Engineer: The target is an AraC-type DNA-binding protein from Actinomycetes: MDPLDELRALVLGAVGVGGVRKVRVLDDITLTTVDEPLPPRSAMTGPSFAVVAQGVKRTTLNGIHHDYHAGQYLVVPLDLPVTGQALVASPDAPLVVLSMTLNTHAIAPLLLETGVPAKTSTPTGLATSDASPELLDPVVRLLRVLDRPDDLRVLAPGYRREILWRLLTGEQGPLVRQIGTTDGHLGHIARAIRWLRENYAAPVSVAELAKVAGMSESTFHRHFRSATSMTPIEYRQQIRLQRARVLLAAGTTSVAEAGYLVGYESASQFNREYRRAFGVSPGAHRSAVPTASSGSGHRPR

The starting minibinder is: SEDEKLKKKLFKKAEIYHDYEKFKNDPDYKEILKDLLKVGFFLYRRGVLSEKELRKILNLLGDALQKVMEDEDEFSF

The predicted pose of the binder on its target:
Amino acid sequence: MDPLDELRALVLGAVGVGGVRKVRVLDDITLTTVDEPLPPRSAMTGPSFAVVAQGVKRTTLNGIHHDYHAGQYLVVPLDLPVTGQALVASPDAPLVVLSMTLNTHAIAPLLLETGVPAKTSTPTGLATSDASPELLDPVVRLLRVLDRPDDLRVLAPGYRREILWRLLTGEQGPLVRQIGTTDGHLGHIARAIRWLRENYAAPVSVAELAKVAGMSESTFHRHFRSATSMTPIEYRQQIRLQRARVLLAAGTTSVAEAGYLVGYESASQFNREYRRAFGVSPGAHRSAVPTASSGSGHRPR
Amino acid sequence: SEDEKLKKKLFKKAEIYHDYEKFKNDPDYKEILKDLLKVGFFLYRRGVLSEKELRKILNLLGDALQKVMEDEDEFSF
């Protein structure tokens, strides 16, 4: 059986069809099927790779669209605020996607063992590439053993290692090598992003971020934009908006409270930027929220 | 007071449940995080939890809840 056809069949068999089905089958592997076109949906996505076995998916970073169809894959090299969209999907031919998280501790040993040097150039943006049969084969073999615990325990590490090797030697190899390299430019930007995720609500200067990244301000600005397609301040705004969505969906805050707590000083700016990021107002995402304004006092039981 | 006892319990549980990697496969984890956040806001609105303390709770639990919700996001990346 063609590896791509088998991948499609294995994913459909594991998660089924009906609306949106997304199942994490291993700590690092998620299988997704979608049976109709969907509008864009924004999320913060970490370092990972995704391959399409059927249909067409669109991933967007800062207004730049990347469409990939059956047999293509995309690599996300950093924590990035991307939108995903099912462009081509139907009940008879659903969108079928496998994604796998990528991390330094799995990739770095391969780089050291094989002697492949880290490149100093900084890869730019997102791109799509064709998935070779050699890449698809270990992916399929990994899925075949999901329901066989002894085979999974013994064989999965080898299949994961082969997947990583095919990514490293494939078209996006330079980008994947950067994920495996802590001292590369991408690694320095990743440290700044990690710091931003911990400090998004407070005022922060570009000088402070550049220091965290170990760069001059001008170098930091250039590399950050190259890696993320946005400014550090724009990126922080995305972190703030994602956290506000969490607070609103959890039913814990009013719209005004959510905006304030994530660091916005202007309610109108918060509303406008939230709508731009998610396509709906913050009020539309809010669950019924208690808005009691009780002062100090004890909670009756 | 009962509010101060609840505040101490909130912080104790936040120190336990902020660890996403430990609890990500627990089917109750999302609701536990949401409930702890609701308690935090309840105490904040009653004046028992300061804004600084509320932000500490948001930092501990908000990242974990965001990761759980991103795992469940019907369509992302």
């Amino acid at each position: 059986m063609d590896p791509l056809d088998e991948l499609r069949a294995l994913v459909l068999g594991a998660v089924g069809v009906g609306g949106v089905r997304k199942v994490r089958v291993l700590d690092d592997i998620t299988l997704t099927t979608v049976d109709e076109p969907l509008p864009p949906r924004s999320a913060m996505t970490g370092p990972s790779f995704a391959v399409v076995a059927q249909g067409v998916k669109r991933t967007t970073l800062n207004g730049i669209h990347h469409d990939y169809h059956a047999g293509q894959y995309l690599v996300v090299p950093l924590d990035l605020p991307v939108t995903g969209q099912a462009l081509v999907a139907s009940p008879d031919a659903p969108l079928v996607v496998l994604s796998m998280t990528l991390n330094t501790h799995a990739i770095a040993p391969l780089l050291l063992e094989t002697g492949v040097p880290a490149k100093t150039s900084t890869p730019t943006g997102l791109a799509t590439s064709d998935a070779s049969p050699e890449l698809l084969d270990p992916v399929v073999r990994l899925l075949r053993v999901l329901d066989r615990p002894d085979d999974l325990r013994v064989l999965a590490p080898g299949y994961r290692r082969e997947i990583l090797w095919r990514l490293l030697t494939g078209e996006q190899g330079p980008l994947v090598r950067q994920i495996g390299t802590t001292d590369g430019h991408l690694g320095h930007i990743a440290r700044a992003i990690r710091w931003l995720r911990e400090n998004y609500a407070a005022p922060v200067s570009v000088a402070e971020l550049a220091k965290v990244a170990g760069m001059s301000e001008s170098t930091f600005h250039r590399h950050f934009r190259s890696a993320t397609s946005m400014t550090p301040i724009e990126y922080r705004q995305q972190i703030r908006l994602q956290r506000a969505r969490v607070l609103l969906a959890a039913g814990t805050t009013s719209v005004a409270e959510a905006g304030y707590l994530v660091g916005y000083e202007s309610a109108s700016q918060f509303n406008r930027e939230y709508r731009r990021a998610f396509g709906v107002s913050p009020g539309a995402h809010r669950s019924a929220v208690p808005t009691a304004s009780s002062g100090s006092g004890h909670r009756p039981r | 007071s009962e509010d101060e006892k609840l505040k101490k319990k909130l912080f104790k549980k936040a120190e336990i449940y902020h660890d996403y990697e430990k609890f990500k496969n627990d089917p109750d984890y999302k609701e536990i995080l949401k409930d702890l956040l609701k308690v935090g806001f309840f105490l904040y609105r009653r004046g028992v939890l300061s804004e600084k303390e509320l932000r500490k709770i948001l930092n501990l639990l908000g990242d974990a809840l965001q990761k759980v919700m991103e795992d469940e996001d019907e369509f992302s990346f």

No binder here has been made or tested; all structures and binding effects are predictions.

In the first trial, does p.Asp3Tyr/p.Glu74Phe lose affinity for the target?

Analyst: No, predicted affinity is preserved. Binder position 3, in helix 1, makes no lasting contact either way. In the binder's tail, Phe74 trades glutamate's contact with target Val20 for Thr32, Val34, Leu38 and Leu95. That largely hydrophobic patch suits a ring, yet no benefit follows, so the starting design stays.

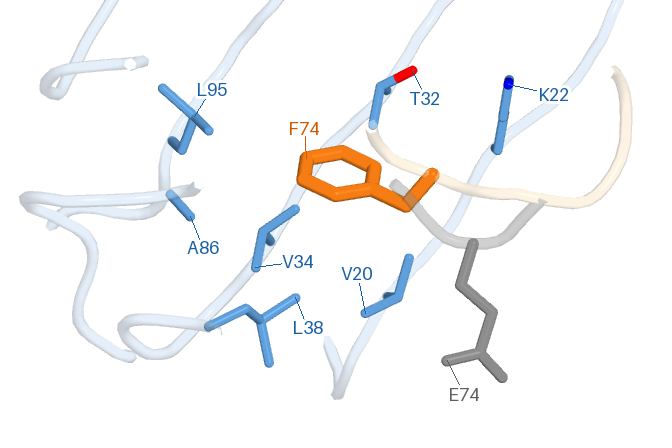
p.Glu74Phe near target Val20, Val34 and Leu38, with the old side chain gray, the new one orange and target residues blue. The close-ups each come from a single predicted structure, whose polar contacts are dashed; the text counts only contacts that most of the models share.

Engineer: How would you characterise the impact of p.Gln66Asp/p.Glu70Asp on the bound state?

Analyst: The modelled bound state is destabilised. Both helix 3 side chains shorten. Asp66 still touches target Val246 but loses Gln242 and the hydrogen bond to Arg243. Asp70 gives up target Lys22 and Met44 for a salt bridge to Arg245. Lost reach may matter at either position.

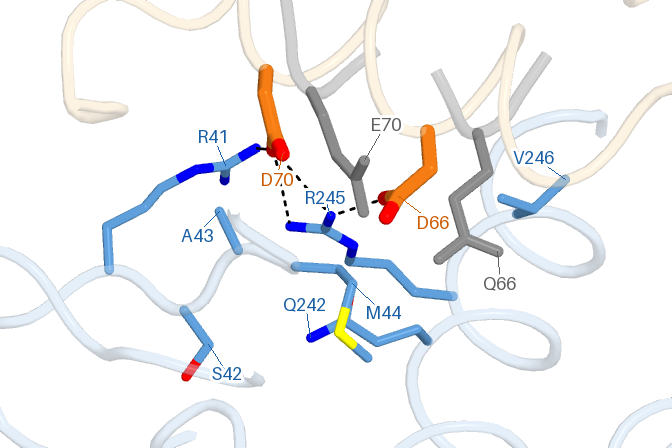
p.Gln66Asp/p.Glu70Asp near target Met44, Gln242, Arg245 and Val246.

Engineer: Is complex formation favoured or disfavoured by p.Lys34Ile/p.Leu54Ile?

Analyst: Favoured in the prediction, and both mutations are carried forward. Ile34 in helix 2 rests on target Ala250, and Ile54 in helix 3 on target Leu261, as their predecessors do. Neighbouring binder Arg55 adds contacts with target Ala201 and the Tyr260 backbone. Isoleucine may fit these nonpolar spots better, but neither mutation can be credited alone.

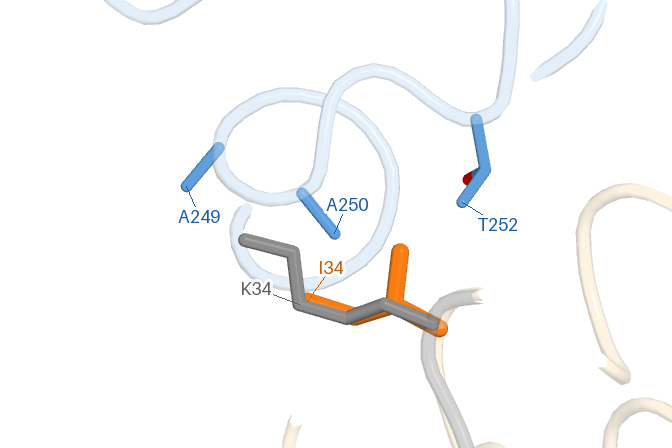
p.Lys34Ile beside target Ala249, Ala250 and Thr252.

Engineer: Does adding p.Asn59Val cost affinity?

Analyst: No, it gains predicted affinity and joins the best design so far. In helix 3, asparagine's hydrogen bond to the backbone of target Glu198 gives way to packing against that residue. Valine is cheaper to take out of water, which may explain the gain.

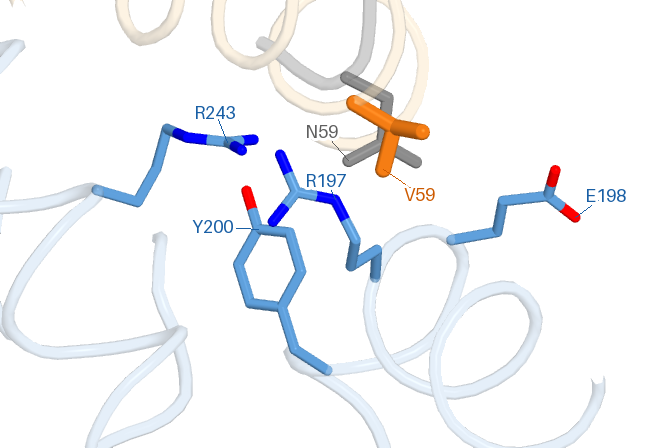
p.Asn59Val near target Arg197, Glu198 and Tyr200.

Engineer: What does p.Asn25Gly/p.Glu74Met do to the bound state?

Analyst: Its computed stability is about the same, so neither is kept. Gly25, in a binder loop, loses hydrogen bonds to target Arg24 and Asp27. Met74 loses target Val20 and a salt bridge to Arg41. The binder shifts and its tail makes new backbone hydrogen bonds to target Arg41 and Ser42, perhaps compensating.

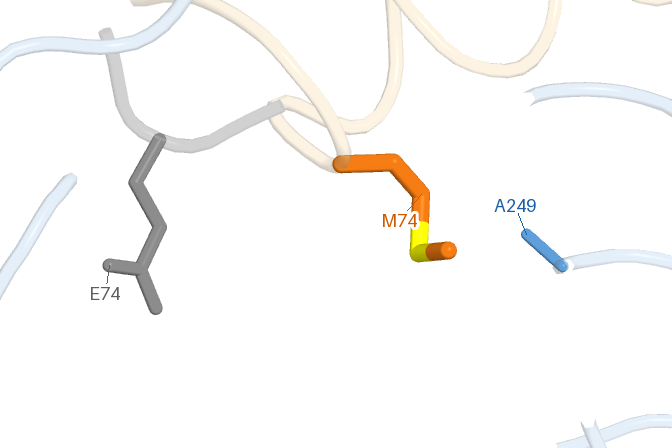
p.Glu74Met with target Ala249, the old binder overlaid on the new pose.

Engineer: Does p.Glu74Ala favour or disfavour the complex?

Analyst: Neither; predicted formation is unaffected. Alanine keeps the contact with target Val20 but cannot pair with Arg41. That salt bridge appears dispensable, consistent with the phenylalanine and methionine variants here.

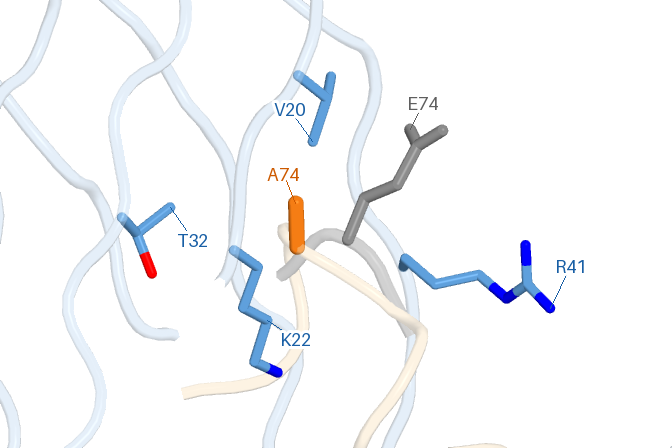
p.Glu74Ala near target Val20 and Arg41.

Engineer: Does the p.Arg45Phe/p.Arg46Tyr variant lose affinity?

Analyst: Yes, predicted affinity is lost. In helix 2, Arg45 forms a salt bridge with target Glu257 and a hydrogen bond to the Thr252 backbone. Phenylalanine can do neither and only grazes Glu257. Binder position 46 has no persistent contact either way, making position 45 the likelier cause, though it is not isolated.

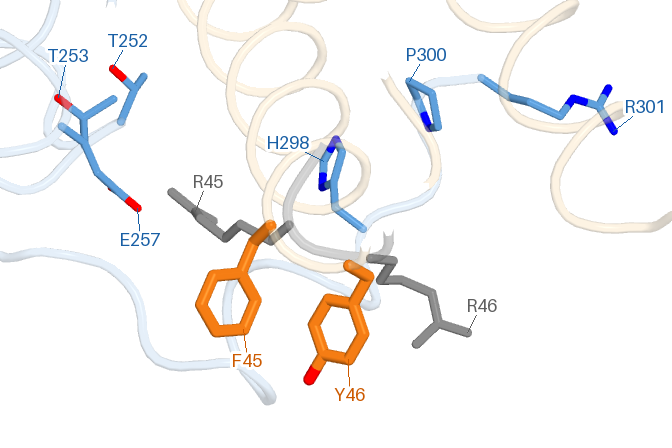
p.Arg45Phe/p.Arg46Tyr near target Thr252, Thr253 and Glu257.

Engineer: How does p.Leu58Ile/p.Met69Phe affect the bound state?

Analyst: It is predicted to be stabilised, and both helix 3 mutations are carried forward. Ile58 keeps leucine's contacts with target Leu247 and Leu261 and its backbone hydrogen bond to Arg243, and now also packs against Arg243. Phe69 covers target Val246, Ala249 and Ala250, as methionine does. In the tail, binder Phe75 moves to target Arg245. A snugger hydrophobic fit is plausible from either mutation.

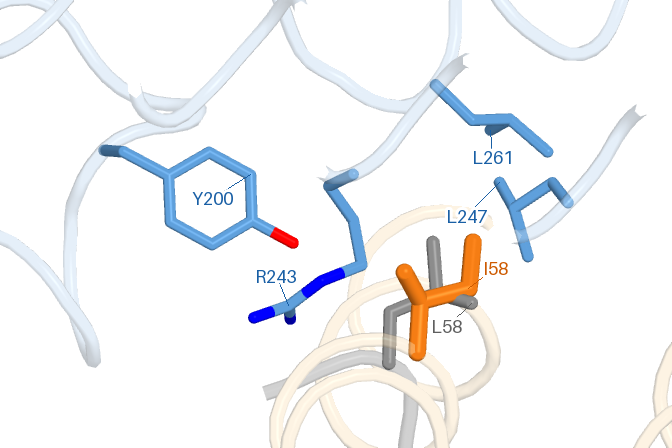
p.Leu58Ile among target Arg243, Leu247 and Leu261.

Engineer: Is complex formation favoured or disfavoured by p.Asp35Pro/p.Glu70Gln?

Analyst: Neither, by prediction, so the best design so far stands. Position 35 in helix 2 has no settled target partner before or after. Gln70 reproduces glutamate's contacts with target Lys22, Ala43 and Met44, suggesting that they need no negative charge.

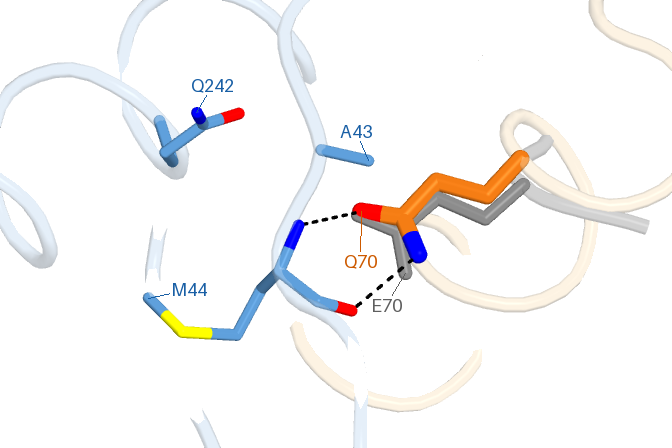
p.Glu70Gln beside target Ala43, Met44 and Gln242.

Engineer: Does p.Arg55Val/p.Asp63Asn lose affinity?

Analyst: Yes, computed affinity falls. In helix 3, Arg55 lies against target Ala201 and Leu261 and hydrogen-bonds to the backbones of Tyr260 and Leu261, whereas valine scarcely reaches the surface. Asn63 replaces aspartate's salt bridges to target Arg197 and Arg243 with a hydrogen bond to Arg243. Lost length, lost charge or both could be responsible.

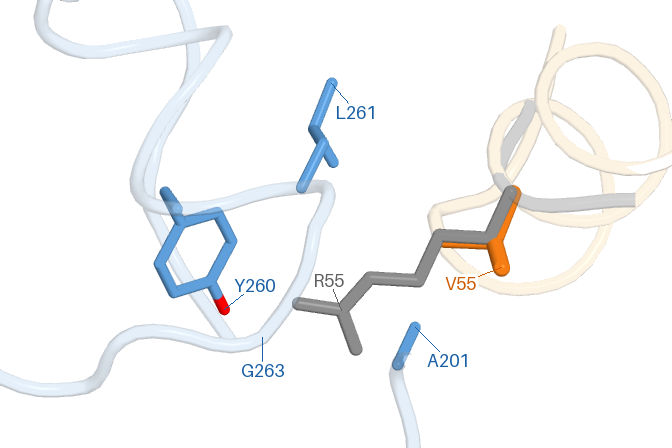
p.Arg55Val near target Ala201, Tyr260 and Leu261.

Engineer: How would you characterise the bound state with p.Phe69Met/p.Phe77Ile?

Analyst: Its predicted stability is essentially unaltered. Met69 covers the same target residues as the ring. At the binder's tip, Phe77 touches target Thr32, Val34, Leu38, Arg41, Lys57 and Gly84 through Ala86, while Ile77 keeps only Lys57 and Gly84. That broad aromatic contact seems to contribute little.

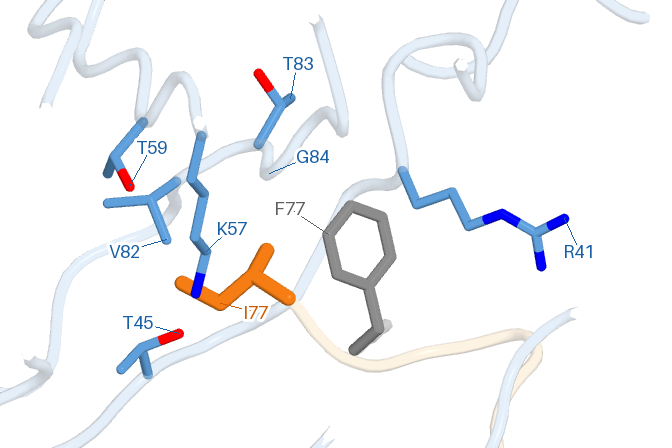
p.Phe77Ile near target Arg41, Lys57 and Gly84.

Engineer: Does p.Phe77Val favour or disfavour binding?

Analyst: Neither, in the model. Valine leaves the phenylalanine site and settles on target Leu74 and Val76. Relocating at no evident cost suggests a loosely anchored tail. Phe77 stays.

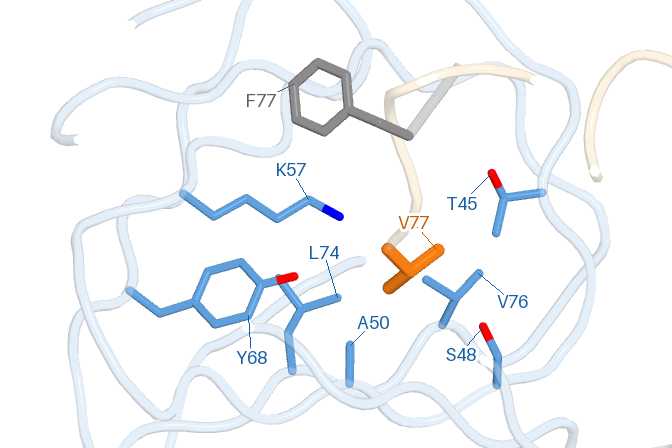
p.Phe77Val near target Leu74 and Val76, the old binder overlaid on the new pose.

Engineer: Is affinity lost with p.Lys24Arg?

Analyst: No, it is expected to hold. In this binder loop, arginine loses lysine's hydrogen bonds but keeps the salt bridge to target Asp27 and still lies against the like-charged target Arg24. Either positive residue seems adequate, and lysine stays.

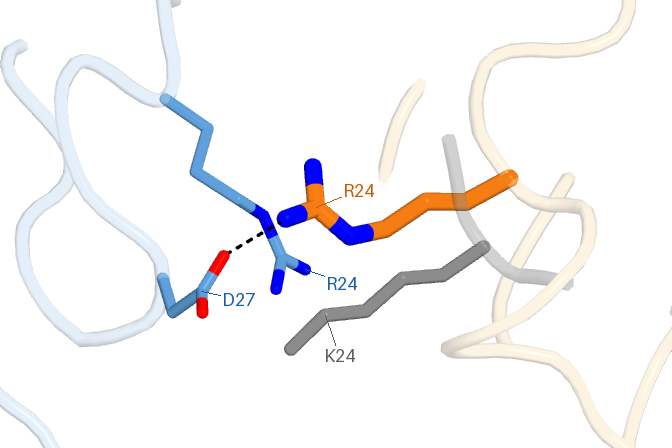
p.Lys24Arg beside target Arg24 and Asp27.

Engineer: What is the impact of p.Glu31Asp on the bound state?

Analyst: The modelled bound state is about as stable as before. Neither acid at this helix 2 position holds a contact with the target, so shortening it presumably disturbs little.

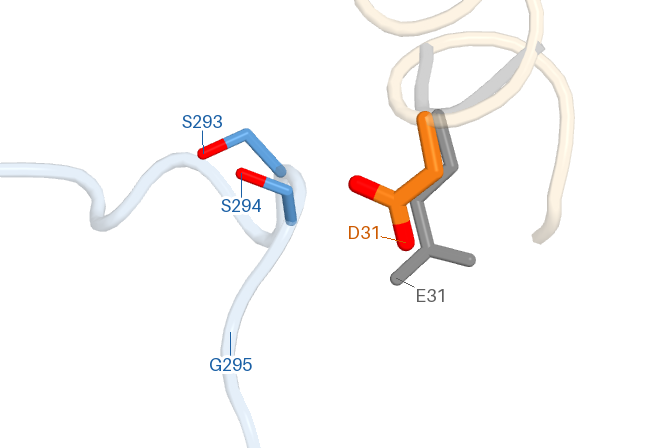
p.Glu31Asp with target Ser293, Ser294 and Gly295.

Engineer: Is the complex favoured or disfavoured by p.Ile34Thr/p.Glu51Leu?

Analyst: Neither; predicted formation hardly changes. Thr34 only brushes target Ala250 and Thr252, where isoleucine sits against Ala250. Leu51 in helix 3 still touches target Tyr260 but loses glutamate's hydrogen bond to it. Both positions seem tolerant, unless opposing effects cancel.

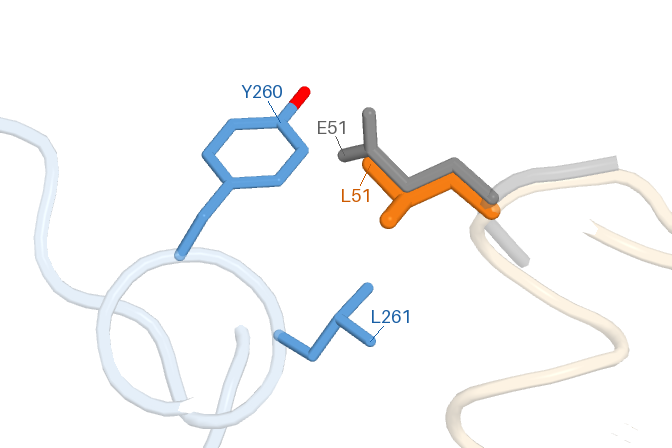
p.Glu51Leu beside target Tyr260 and Leu261.

Engineer: Does the p.Val59Ala/p.Glu70Asp variant lose affinity?

Analyst: Yes, predicted affinity drops. Ala59 keeps target Glu198 but loses Tyr200. Asp70 gains a salt bridge to target Arg245 and stops packing against Met44. Both trials containing Asp70 fare worse, hinting that length matters there, but each includes another mutation.

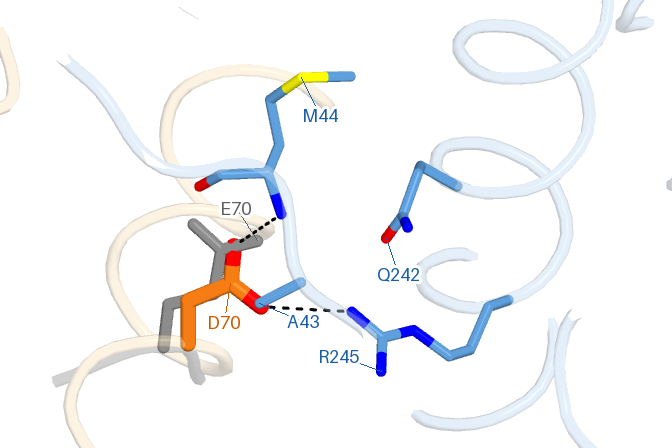
p.Glu70Asp near target Ala43, Met44 and Arg245.

Engineer: How does the bound state respond to p.Arg45His/p.Phe69Met?

Analyst: Its computed stability is much the same, so neither is kept. His45 loses the salt bridge and the bond to target Thr252, but hydrogen-bonds to and packs against Glu257. Compared with the Phe45 variant, this suggests that a polar partner for Glu257 suffices. Met69 again covers the same patch as phenylalanine.

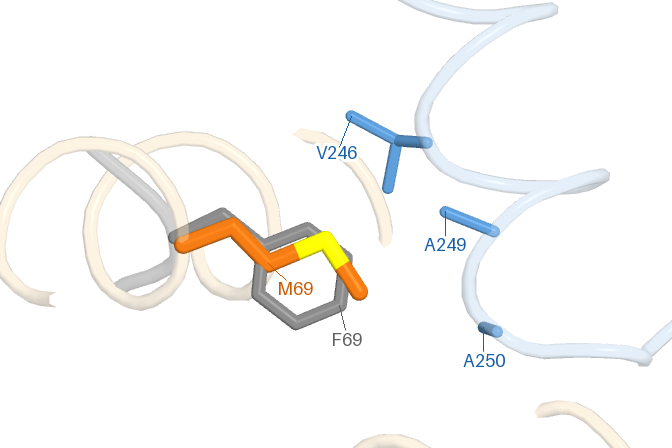
p.Phe69Met against target Val246, Ala249 and Ala250.

Engineer: Which design is best overall?

Analyst: The one carrying p.Lys34Ile/p.Leu54Ile/p.Leu58Ile/p.Asn59Val/p.Met69Phe. It is predicted to bind far better than the start, with a confidently modelled interface: SEDEKLKKKLFKKAEIYHDYEKFKNDPDYKEILIDLLKVGFFLYRRGVLSEKEIRKIIVLLGDALQKVFEDEDEFSF

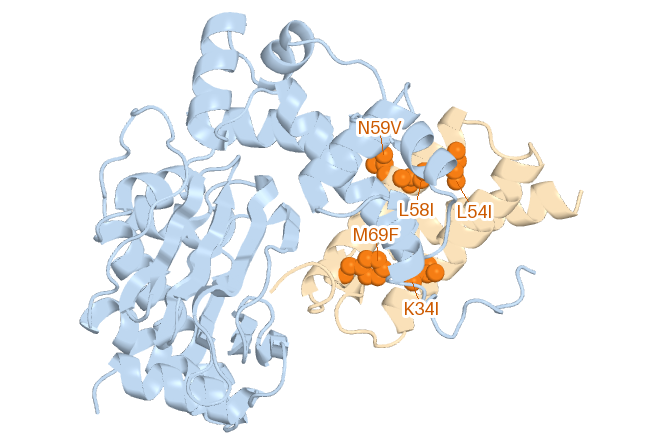
The final complex, with the target pale blue, the binder pale orange and side chains that differ from the start as orange spheres.

Engineer: What does this target want from a binder?

Analyst: The predictions favour hydrophobic cover over target Val246, Leu247, Ala249, Ala250 and Leu261, supplied by binder Ile34, Phe41, Ile54, Ile58, Leu65 and phenylalanine or methionine at 69. They also favour valine at 59 against target Glu198 and Tyr200, the only gain traced to a single mutation.

Around that core, they favour arginine or histidine at 45 for target Glu257, Arg55 for the target backbone at Tyr260 and Leu261, Asp63 for target Arg197 and Arg243, Gln66 for target Arg243, and glutamate or glutamine at 70 for target Met44. These preferences are inferred from paired mutations.

They argue against shortening binder residues 55, 59, 66 and 70, neutralising 63 or making 45 nonpolar, at least in the combinations tried. Changes at tail positions 74 and 77 bring no predicted gain, even when they add contacts.